# Mutating a helical minibinder against an HK97 gp10 family phage protein

A phenylalanine on a loop was the most distinctive residue of this site, lying among the side chains of two binder helices. It belonged to the target, an HK97 gp10 family phage protein from bacteria, and the rest of the site was mostly helical. All structures and binding effects described here were predicted by computation, and none was measured.

Target sequence: MGWSSKPSAFTKTIEADLTKKQKDIVIDALQGVVLQSPVDTGAFRASHRVSINQTDQSFNEAEKDKGGGSTISKGTSALSRLVPFSIVYIQTNAPYATKIEYGDFTDKSETPKTTGGYSRQAPQGVYGLTFNYIAQKYGG

Starting binder, a three-helix minibinder of 73 residues: DLEEIRGEIVDLIIMWLILREPSGGFSPEERRRRVERIKRSYDKIVEKAERSDDEEAEYYLEYLRRLRERIRR

Here is the predicted structure of the unmutated complex.
């Protein structure tokens, strides 16, 4: 009968709210990178991965998703096991992703870093634009 | 009133998680500004909880204390 004032119930409520909001933010970011991705065969749109606490280095050239809906659905499903304070990765391993994100930087002498502590982000890239949007919208 | 404080705690944790995001690439100056914003937000939330007349406010204060230790890492 004292269940409403127990510390564990309070922590559970906060962390459920946190997990829900973190999922919403990640889905917003995933939609950003997928829907801003250029469409050719749909392989790049299908290449975006969502993972929790470890990176996902997979890439399947044969996987296509011109509309982006399947990719967003798969990434959303990866969040079903999100626990509070997890690190969530959104990444692409498509071999041509560096050129899409940074333009011709790989053909120029500049390093591939967007920041590196002393380099500026490449603000026109799909990931760069999306992360700036997310940081401004949700980062305070 | 306590539901508002709960939402602010969630937003604080989100600000910290974004700062920690590996792909974000914040400049050192931007990182510093965001750390300062997190500290100010934390202090403001503690102040709100301390002024609350609700008996459950002490649970929020204890959670905030533990959260401060986690964020310091």
């Amino acid at each position: 009968m004292g269940w409403s004032s127990k510390p564990s119930a309070f922590t559970k409520t906060i962390e459920a709210d946190l997990t829900k909001k973190q999922k919403d933010i990640v889905i917003d970011a995933l939609q950003g990178v997928v829907l801003q991705s250029p469409v050719d065969t749909g392989a790049f749109r299908a290449s975006h991965r969502v993972s929790i606490n470890q990176t996902d280095q997979s890439f399947n050239e044969a996987e296509k998703d011109k509309g982006g809906g399947s990719t967003i659905s798969k990434g959303t499903s990866a969040l079903s096991r999100l626990v509070p304070f997890s690190i969530v990765y959104i990444q692409t391993n498509a071999p041509y992703a560096t050129k899409i994100e940074y333009g011709d930087f790989t053909d120029k002498s500049e390093t591939p870093k967007t920041t590196g502590g002393y380099s500026r982000q490449a603000p026109q890239g799909v990931y760069g634009l999306t992360f700036n949007y997310i940081a401004q919208k949700y980062g305070g | 009133d306590l539901e508002e404080i709960r939402g602010e705690i969630v937003d604080l944790i989100i600000m910290w998680l974004i700062l920690r995001e590996p792909s974000g690439g914040f400049s050192p100056e931007e990182r510093r500004r965001r750390v300062e914003r997190i500290k100010r937000s934390y202090d403001k939330i503690v102040e709100k909880a301390e002024r609350s007349d609700d008996e459950e406010a002490e649970y929020y204060l204890e959670y905030l204390r533990r959260l401060r230790e986690r964020i310091r890492r």

The binder's first helix ran across the target's Ile14, Leu18, Lys21 and Phe85 toward Phe131, Ala135 and Tyr138. Its second helix reached the target's C-terminal glycines, and its third lay against target Pro7, Phe10 and Phe85. A script chose the mutations, all on the binder, and applied each set to the running best, initially the starting design.

## Design 1: Val10 to Lys

Mutating Val10 to Lys was predicted to destabilize the complex severely. In the first helix, the valine had fitted against target Asp17, Leu18 and Lys21, whereas the lysine kept only Asp17. Losing a compact nonpolar contact and placing a positive charge near the target's Lys21 probably both hurt. Val10 stayed.

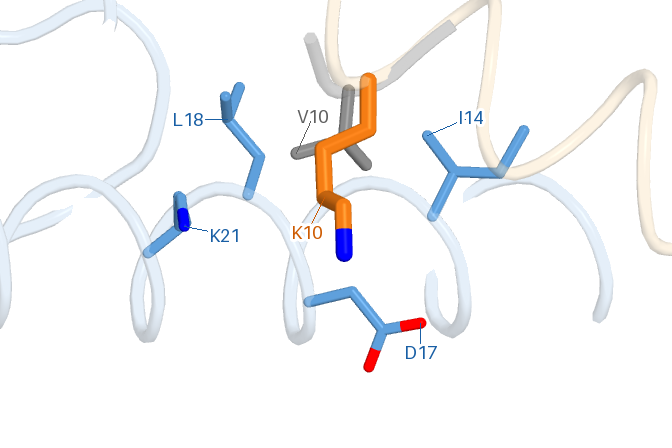
Val10 to Lys near target Asp17, Leu18 and Lys21, with the old side chain gray, the new one orange and target residues blue. Dashes in these pictures mark polar contacts in a single prediction; a bond that most other predictions lack is treated as absent in the text.

## Design 2: Glu56 to Asp

Glu56 to Asp left predicted affinity about the same. The glutamate in the third helix had no stable partner on the target, while the shorter aspartate formed a salt bridge with target Lys6. Exposed ion pairs compete with water, which may explain why this one brought no clear gain. The mutation was not kept.

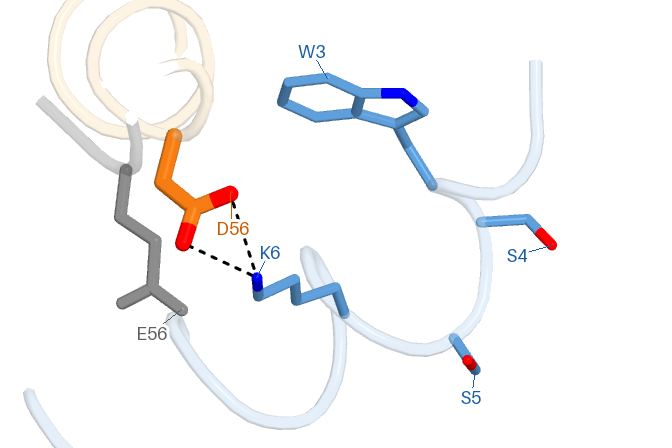
Glu56 to Asp beside target Trp3, Ser4, Ser5 and Lys6.

## Design 3: Ile14 to Glu

With Ile14 changed to Glu, the design underperformed badly in silico. This isoleucine, midway along the first helix, had nestled among target Leu18, Lys21, Gln22 and Ile25. The mutant could not be placed reliably on the target, so its contacts were unknown. A carboxylate would plausibly be costly to bury in that partly hydrophobic hollow, and Ile14 was retained.

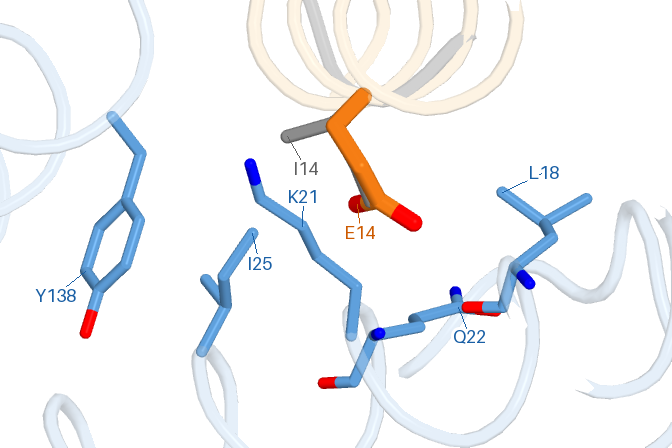
Ile14 to Glu among target Leu18, Lys21, Gln22, Ile25 and Tyr138.

## Design 4: Ile14 to Asp, Leu17 to Thr, Arg37 to Gly

Together, Ile14 to Asp, Leu17 to Thr and Arg37 to Gly were expected to reduce affinity sharply. No trustworthy binding mode emerged. Binder position 14 again carried an acid, Leu17 had rested against target Phe85, and Arg37 in the second helix had hydrogen-bonded to the backbone of target Gly139 and Gly140. Design 3 suggested that the acid alone could suffice, although all three may have contributed. None was kept.

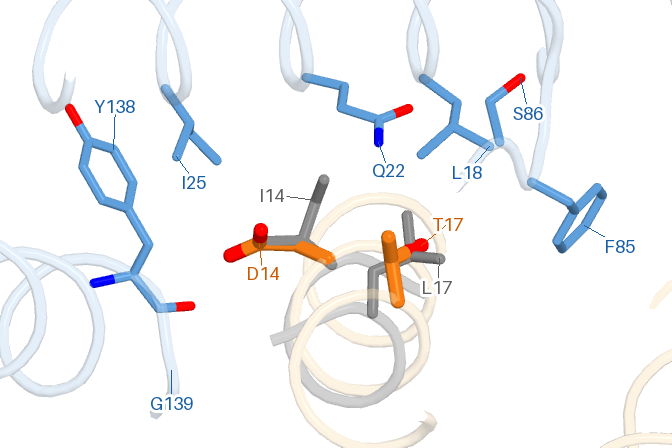
Ile14 to Asp and Leu17 to Thr, laid onto the earlier pose, near target Leu18, Ile25 and Phe85.

## Design 5: Leu17 to Asn, Ile18 to Leu, Arg34 to Lys

A large predicted destabilization followed Leu17 to Asn, Ile18 to Leu and Arg34 to Lys. The small, polar asparagine lost the contact with target Phe85. Binder Ile18 had sat against target Ala135 and Tyr138, but its replacement only grazed Ile134, Tyr138 and Gly139. Binder position 34 stayed marginal with either side chain. Looser nonpolar packing along the first helix was a likely cause, and the set was discarded.

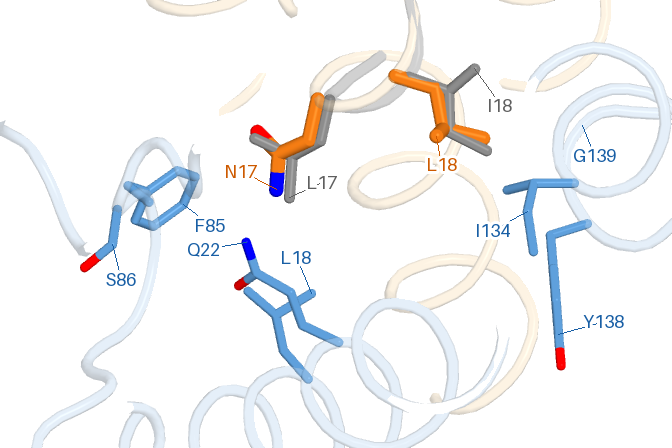
Ile18 to Leu and Leu17 to Asn, with target Phe85, Ile134, Tyr138 and Gly139.

## Design 6: Phe26 to Arg

Phe26 to Arg was expected to reduce affinity. From the loop after the first helix, the phenylalanine had covered target Phe131 and Ala135. The arginine merely brushed Phe131 and Asn132, suggesting that a flexible, charged chain was a poor substitute for a ring on this nonpolar patch. The running best kept Phe26.

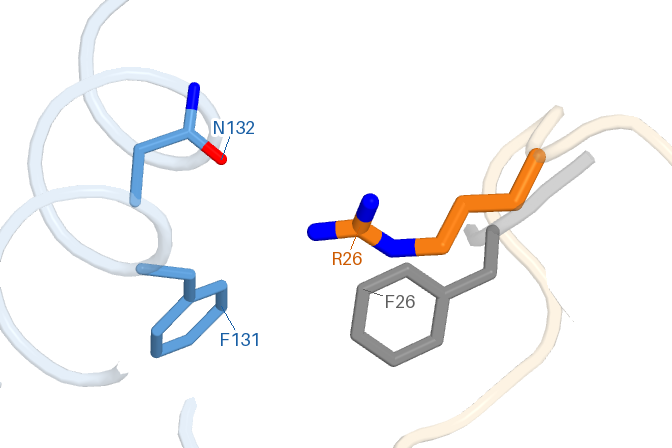
Phe26 to Arg by target Phe131 and Asn132, with the old binder laid onto the new pose.

## Design 7: Gly24 to Ala, Phe26 to Met, Tyr63 to Ile

The design combining Gly24 to Ala, Phe26 to Met and Tyr63 to Ile underperformed by a wide margin in silico. Its position on the target was uncertain. Gly24, near the end of the first helix, had only skimmed the target, but Phe26 had covered target Phe131 and Ala135, and Tyr63 in the third helix had met target Phe10 and Ile14. Removing rings from both ends of the interface may have been too much, though no single mutation could be blamed. All were dropped.

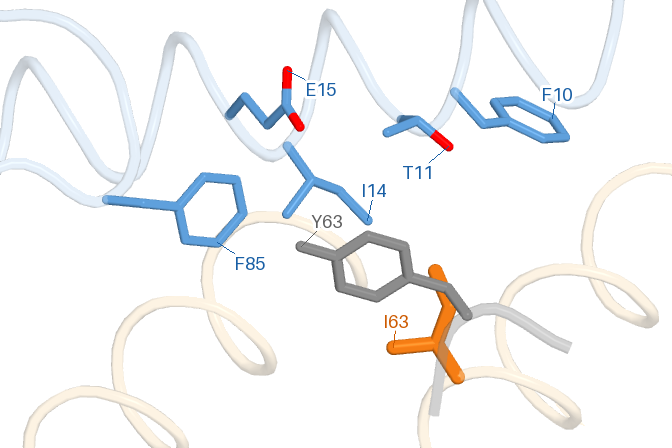
Tyr63 to Ile near target Phe10, Thr11, Ile14 and Glu15.

## Design 8: Glu21 to Gln, Ile45 to Val, Glu56 to Asp

Glu21 to Gln, Ile45 to Val and Glu56 to Asp were jointly predicted to stabilize the complex. The glutamine, late in the first helix, kept the contact with target Phe131 and added a hydrogen bond to the backbone of target Val88. Unlike a carboxylate, an amide can donate such a bond, and it is easier to bury. Asp56 paired with target Lys6 and touched Phe10, while position 45 in the second helix stayed off the interface.

Since Asp56 alone had made little difference, Gln21 was the likeliest contributor, but it was not tested separately. This design became the running best.

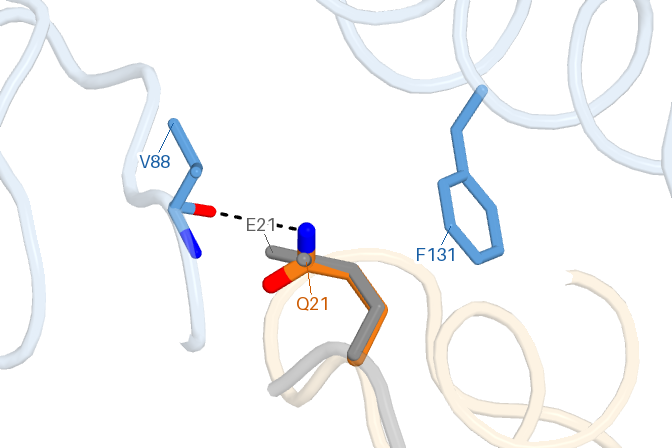
Glu21 to Gln beside target Val88 and Phe131.

## Design 9: Ile13 to Ala, Glu58 to Ile, Arg73 to Gln

With Ile13 to Ala, Glu58 to Ile and Arg73 to Gln, the binder outperformed the running best in silico. Ile13 in the first helix had touched target Leu18 and Phe85, and the alanine reached only Leu18 in this model. Positions 58 and 73, in the third helix and at the C-terminus, made no lasting target contact before or after. Alanine favors helices, but the contacts did not explain the gain. All three mutations were carried forward.

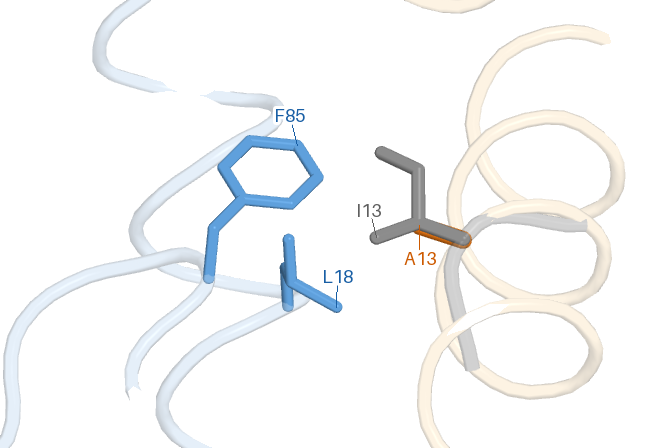
Ile13 to Ala next to target Leu18 and Phe85.

## Design 10: Leu17 to Val, Ile18 to His, Gln21 to Ile

Predicted affinity fell steeply with Leu17 to Val, Ile18 to His and Gln21 to Ile. The complex could not be modelled with confidence. The mutations shortened the side chain facing target Phe85, put a polar ring where isoleucine had met target Ala135 and Tyr138, and removed the amide near target Val88. Any of these could have disturbed the seating of the first helix, and none was adopted.

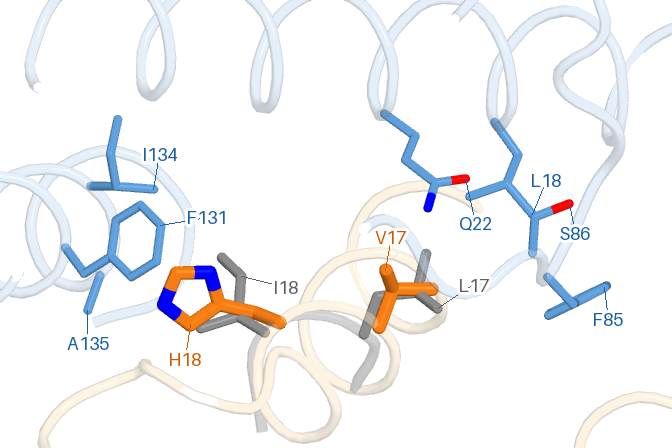
Ile18 to His and Leu17 to Val, with target Phe85, Phe131, Ile134 and Ala135.

## Design 11: Pro22 to Leu

On its own, Pro22 to Leu was expected to enhance affinity. In the running best, this proline near the end of the first helix had no persistent target contact. The leucine reached a hydrophobic patch formed by target Phe131, Ile134 and Ala135, and binder Arg20 gained hydrogen bonds to the backbone of target Phe85 and Ser86. Covering the patch probably helped, as may restoring the backbone NH that proline lacks. Leu22 joined the running best.

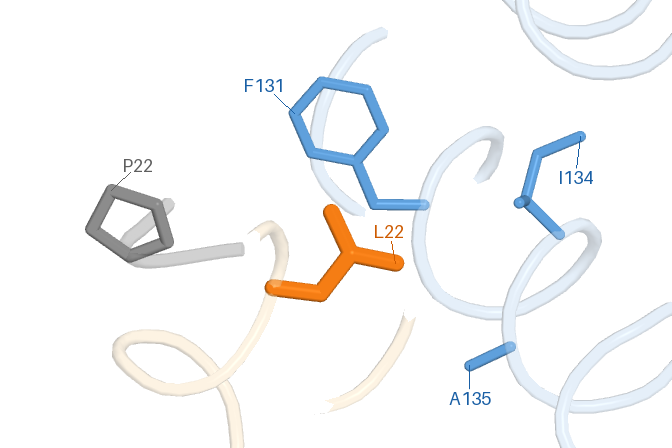
Pro22 to Leu against target Phe131, Ile134 and Ala135, with the old binder laid onto the new pose.

## Design 12: Ile14 to Ala, Arg20 to Lys, Tyr59 to Phe

The combination of Ile14 to Ala, Arg20 to Lys and Tyr59 to Phe was predicted to destabilize the complex. The isoleucine had contacted target Leu18, Lys21, Ile25 and Tyr138, of which alanine kept only Lys21. The lysine lost the arginine's hydrogen bonds to the target's Phe85 loop. Phe59 preserved the tyrosine's contacts with target Lys6, Pro7 and Phe10, so the first two mutations seemed the likelier causes. The running best stood.

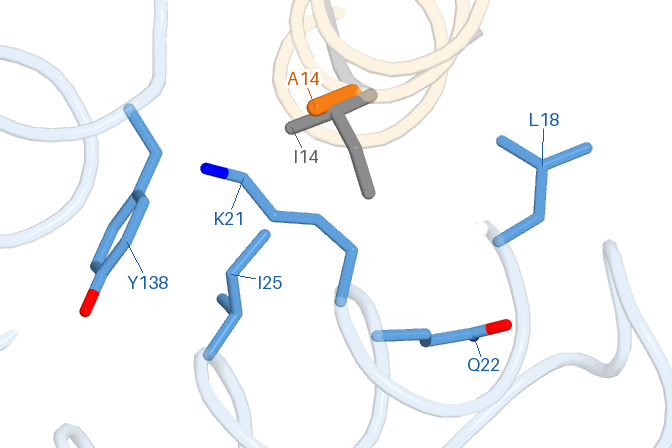
Ile14 to Ala among target Leu18, Lys21, Ile25 and Tyr138.

## Design 13: Met15 to Arg, Gln21 to Lys, Tyr59 to Arg

Introducing Met15 to Arg, Gln21 to Lys and Tyr59 to Arg was expected to reduce affinity greatly. Arg15 still touched target Gly140, but the new lysine lost the glutamine's contact with target Ile87 and its bond to Val88. Arg59 kept target Phe10 while losing Lys6 and Pro7. The binder also shifted, and its Ala13, Trp16 and Arg20 lost their hold on target Phe85. Added positive charge may have suited this lysine-bearing surface poorly. The set was rejected.

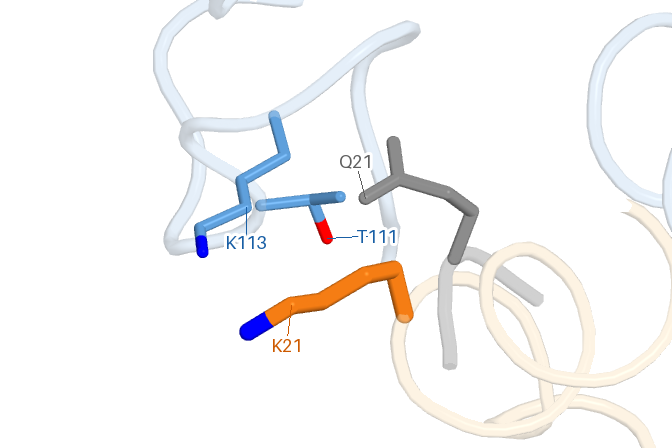
Gln21 to Lys near target Thr111 and Lys113, with the old binder laid onto the new pose.

## Design 14: Arg31 to Lys

Arg31 to Lys performed about as well as the running best in silico. Neither side chain engaged the target from this position in the second helix, and the charge was conserved, so a neutral result was reasonable. Arg31 remained.

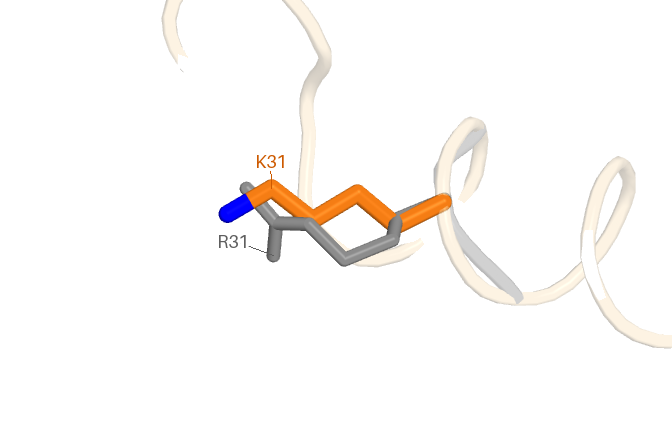
Arg31 to Lys, with no target residue close enough to be drawn.

## Design 15: Leu17 to Glu, Phe26 to Trp, Arg66 to Lys

The design carrying Leu17 to Glu, Phe26 to Trp and Arg66 to Lys underperformed in silico. The glutamate still touched target Phe85 but lost Gln22, and binder Ala13 and Trp16 slipped off Phe85. The bulkier Trp26 made only glancing contact with target Ala135, and Lys66 in the third helix lost a faint contact with target Thr11. Poorer nonpolar cover of the target's Phe85 and Ala135 may have been responsible. None was retained.

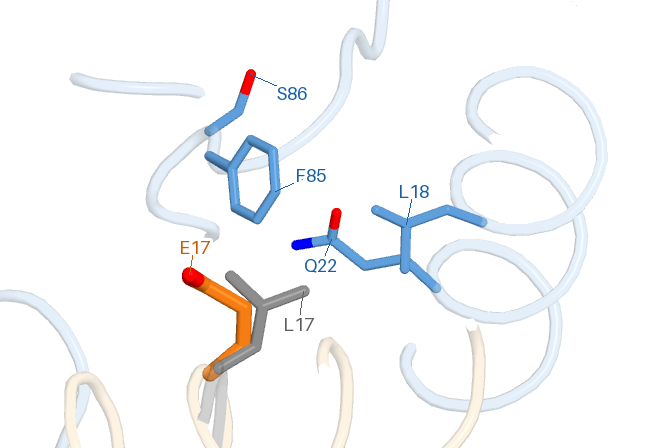
Leu17 to Glu beside target Leu18, Gln22, Phe85 and Ser86.

## Design 16: Arg6 to Lys, Ile9 to Leu, Tyr60 to Ala

Arg6 to Lys, Ile9 to Leu and Tyr60 to Ala were predicted to destabilize the complex heavily. No dependable docked structure was obtained. All three original residues had converged on target Ile14, with Arg6 also forming a salt bridge to target Asp17 and Tyr60 covering target Phe10. Deleting the tyrosine ring was the most drastic change, but the two conservative swaps could also have mattered. The originals stayed.

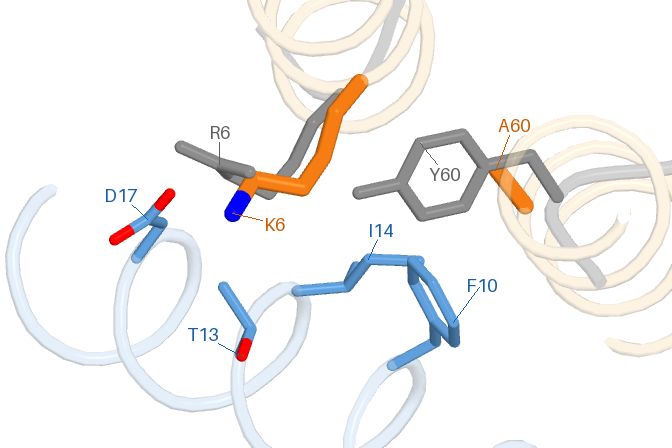
Arg6 to Lys and Tyr60 to Ala, laid onto the earlier pose, near target Phe10, Thr13, Ile14 and Asp17.

## Design 17: Leu17 to Phe, Arg34 to Leu, Arg70 to Phe

A large loss of affinity was expected from Leu17 to Phe, Arg34 to Leu and Arg70 to Phe. The ring at binder position 17 met target Gln22 and Ile25 but no longer Phe85, a contact that Phe70 in the third helix preserved. Leu34 could not make the arginine's hydrogen bond to target Gly139, and binder Arg37 lost its bond to target Gly140. Extra hydrophobicity apparently did not compensate for the altered fit and lost bonds. The running best was unchanged.

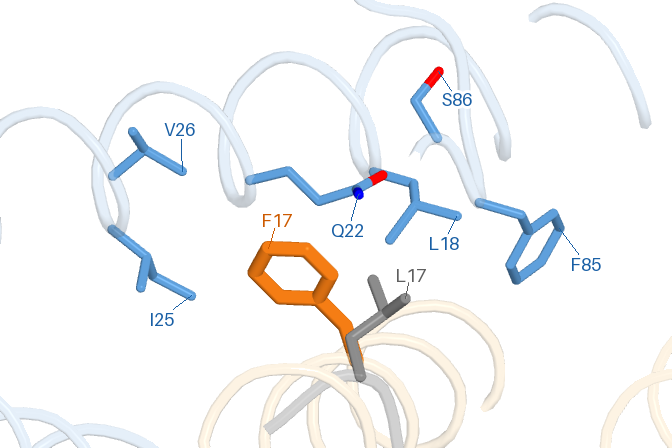
Leu17 to Phe among target Gln22, Ile25, Val26 and Phe85.

## The final design

Design 11 was the best overall and far outperformed the starting binder in silico, with a confidently modelled interface. It carried Ile13 to Ala, Glu21 to Gln, Pro22 to Leu, Ile45 to Val, Glu56 to Asp, Glu58 to Ile and Arg73 to Gln.

Final sequence: DLEEIRGEIVDLAIMWLILRQLSGGFSPEERRRRVERIKRSYDKVVEKAERSDDEDAIYYLEYLRRLRERIRQ

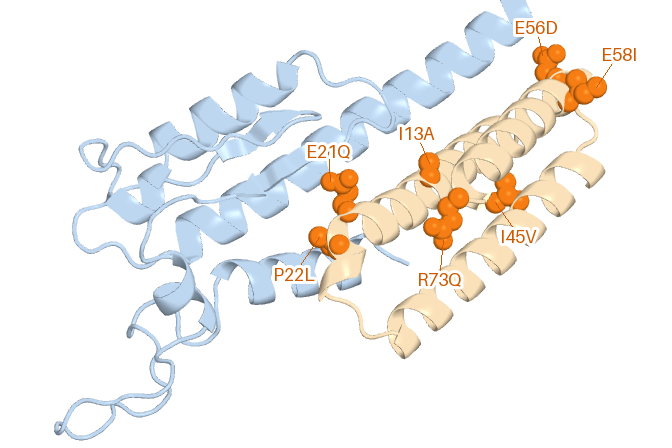
The final complex, with the target pale blue, the binder pale orange and side chains that differ from the start as orange spheres.

## What the predictions favored

The predictions favored a well-fitted nonpolar face on the binder's first helix. Single mutations gave the clearest evidence: Val10 against target Leu18, Ile14 between target Leu18 and Ile25, and Leu22, with Phe26 from the following loop, on the patch around target Phe131 and Ala135. Combined mutations also pointed, less directly, to Leu17 beside target Phe85, Ile18 beside target Tyr138, and aromatic rings at binder positions 59, 60 and 63 over the target's Pro7 to Ile14 stretch.

Around that face, the favored design offered hydrogen-bond donors to the target backbone: Arg20 and Gln21 for target Phe85, Ser86 and Val88, and Arg34 and Arg37 for the terminal glycines. Binder Arg6 and Asp11 paired with target Asp17 and Lys21, although an added salt bridge from Asp56 brought no clear predicted benefit alone.

The changes to avoid were Lys at binder position 10, an acid at 14 and Arg at 26. Every design that replaced Leu17, Ile18 or a contacting tyrosine also fared worse in silico, though always with other mutations present.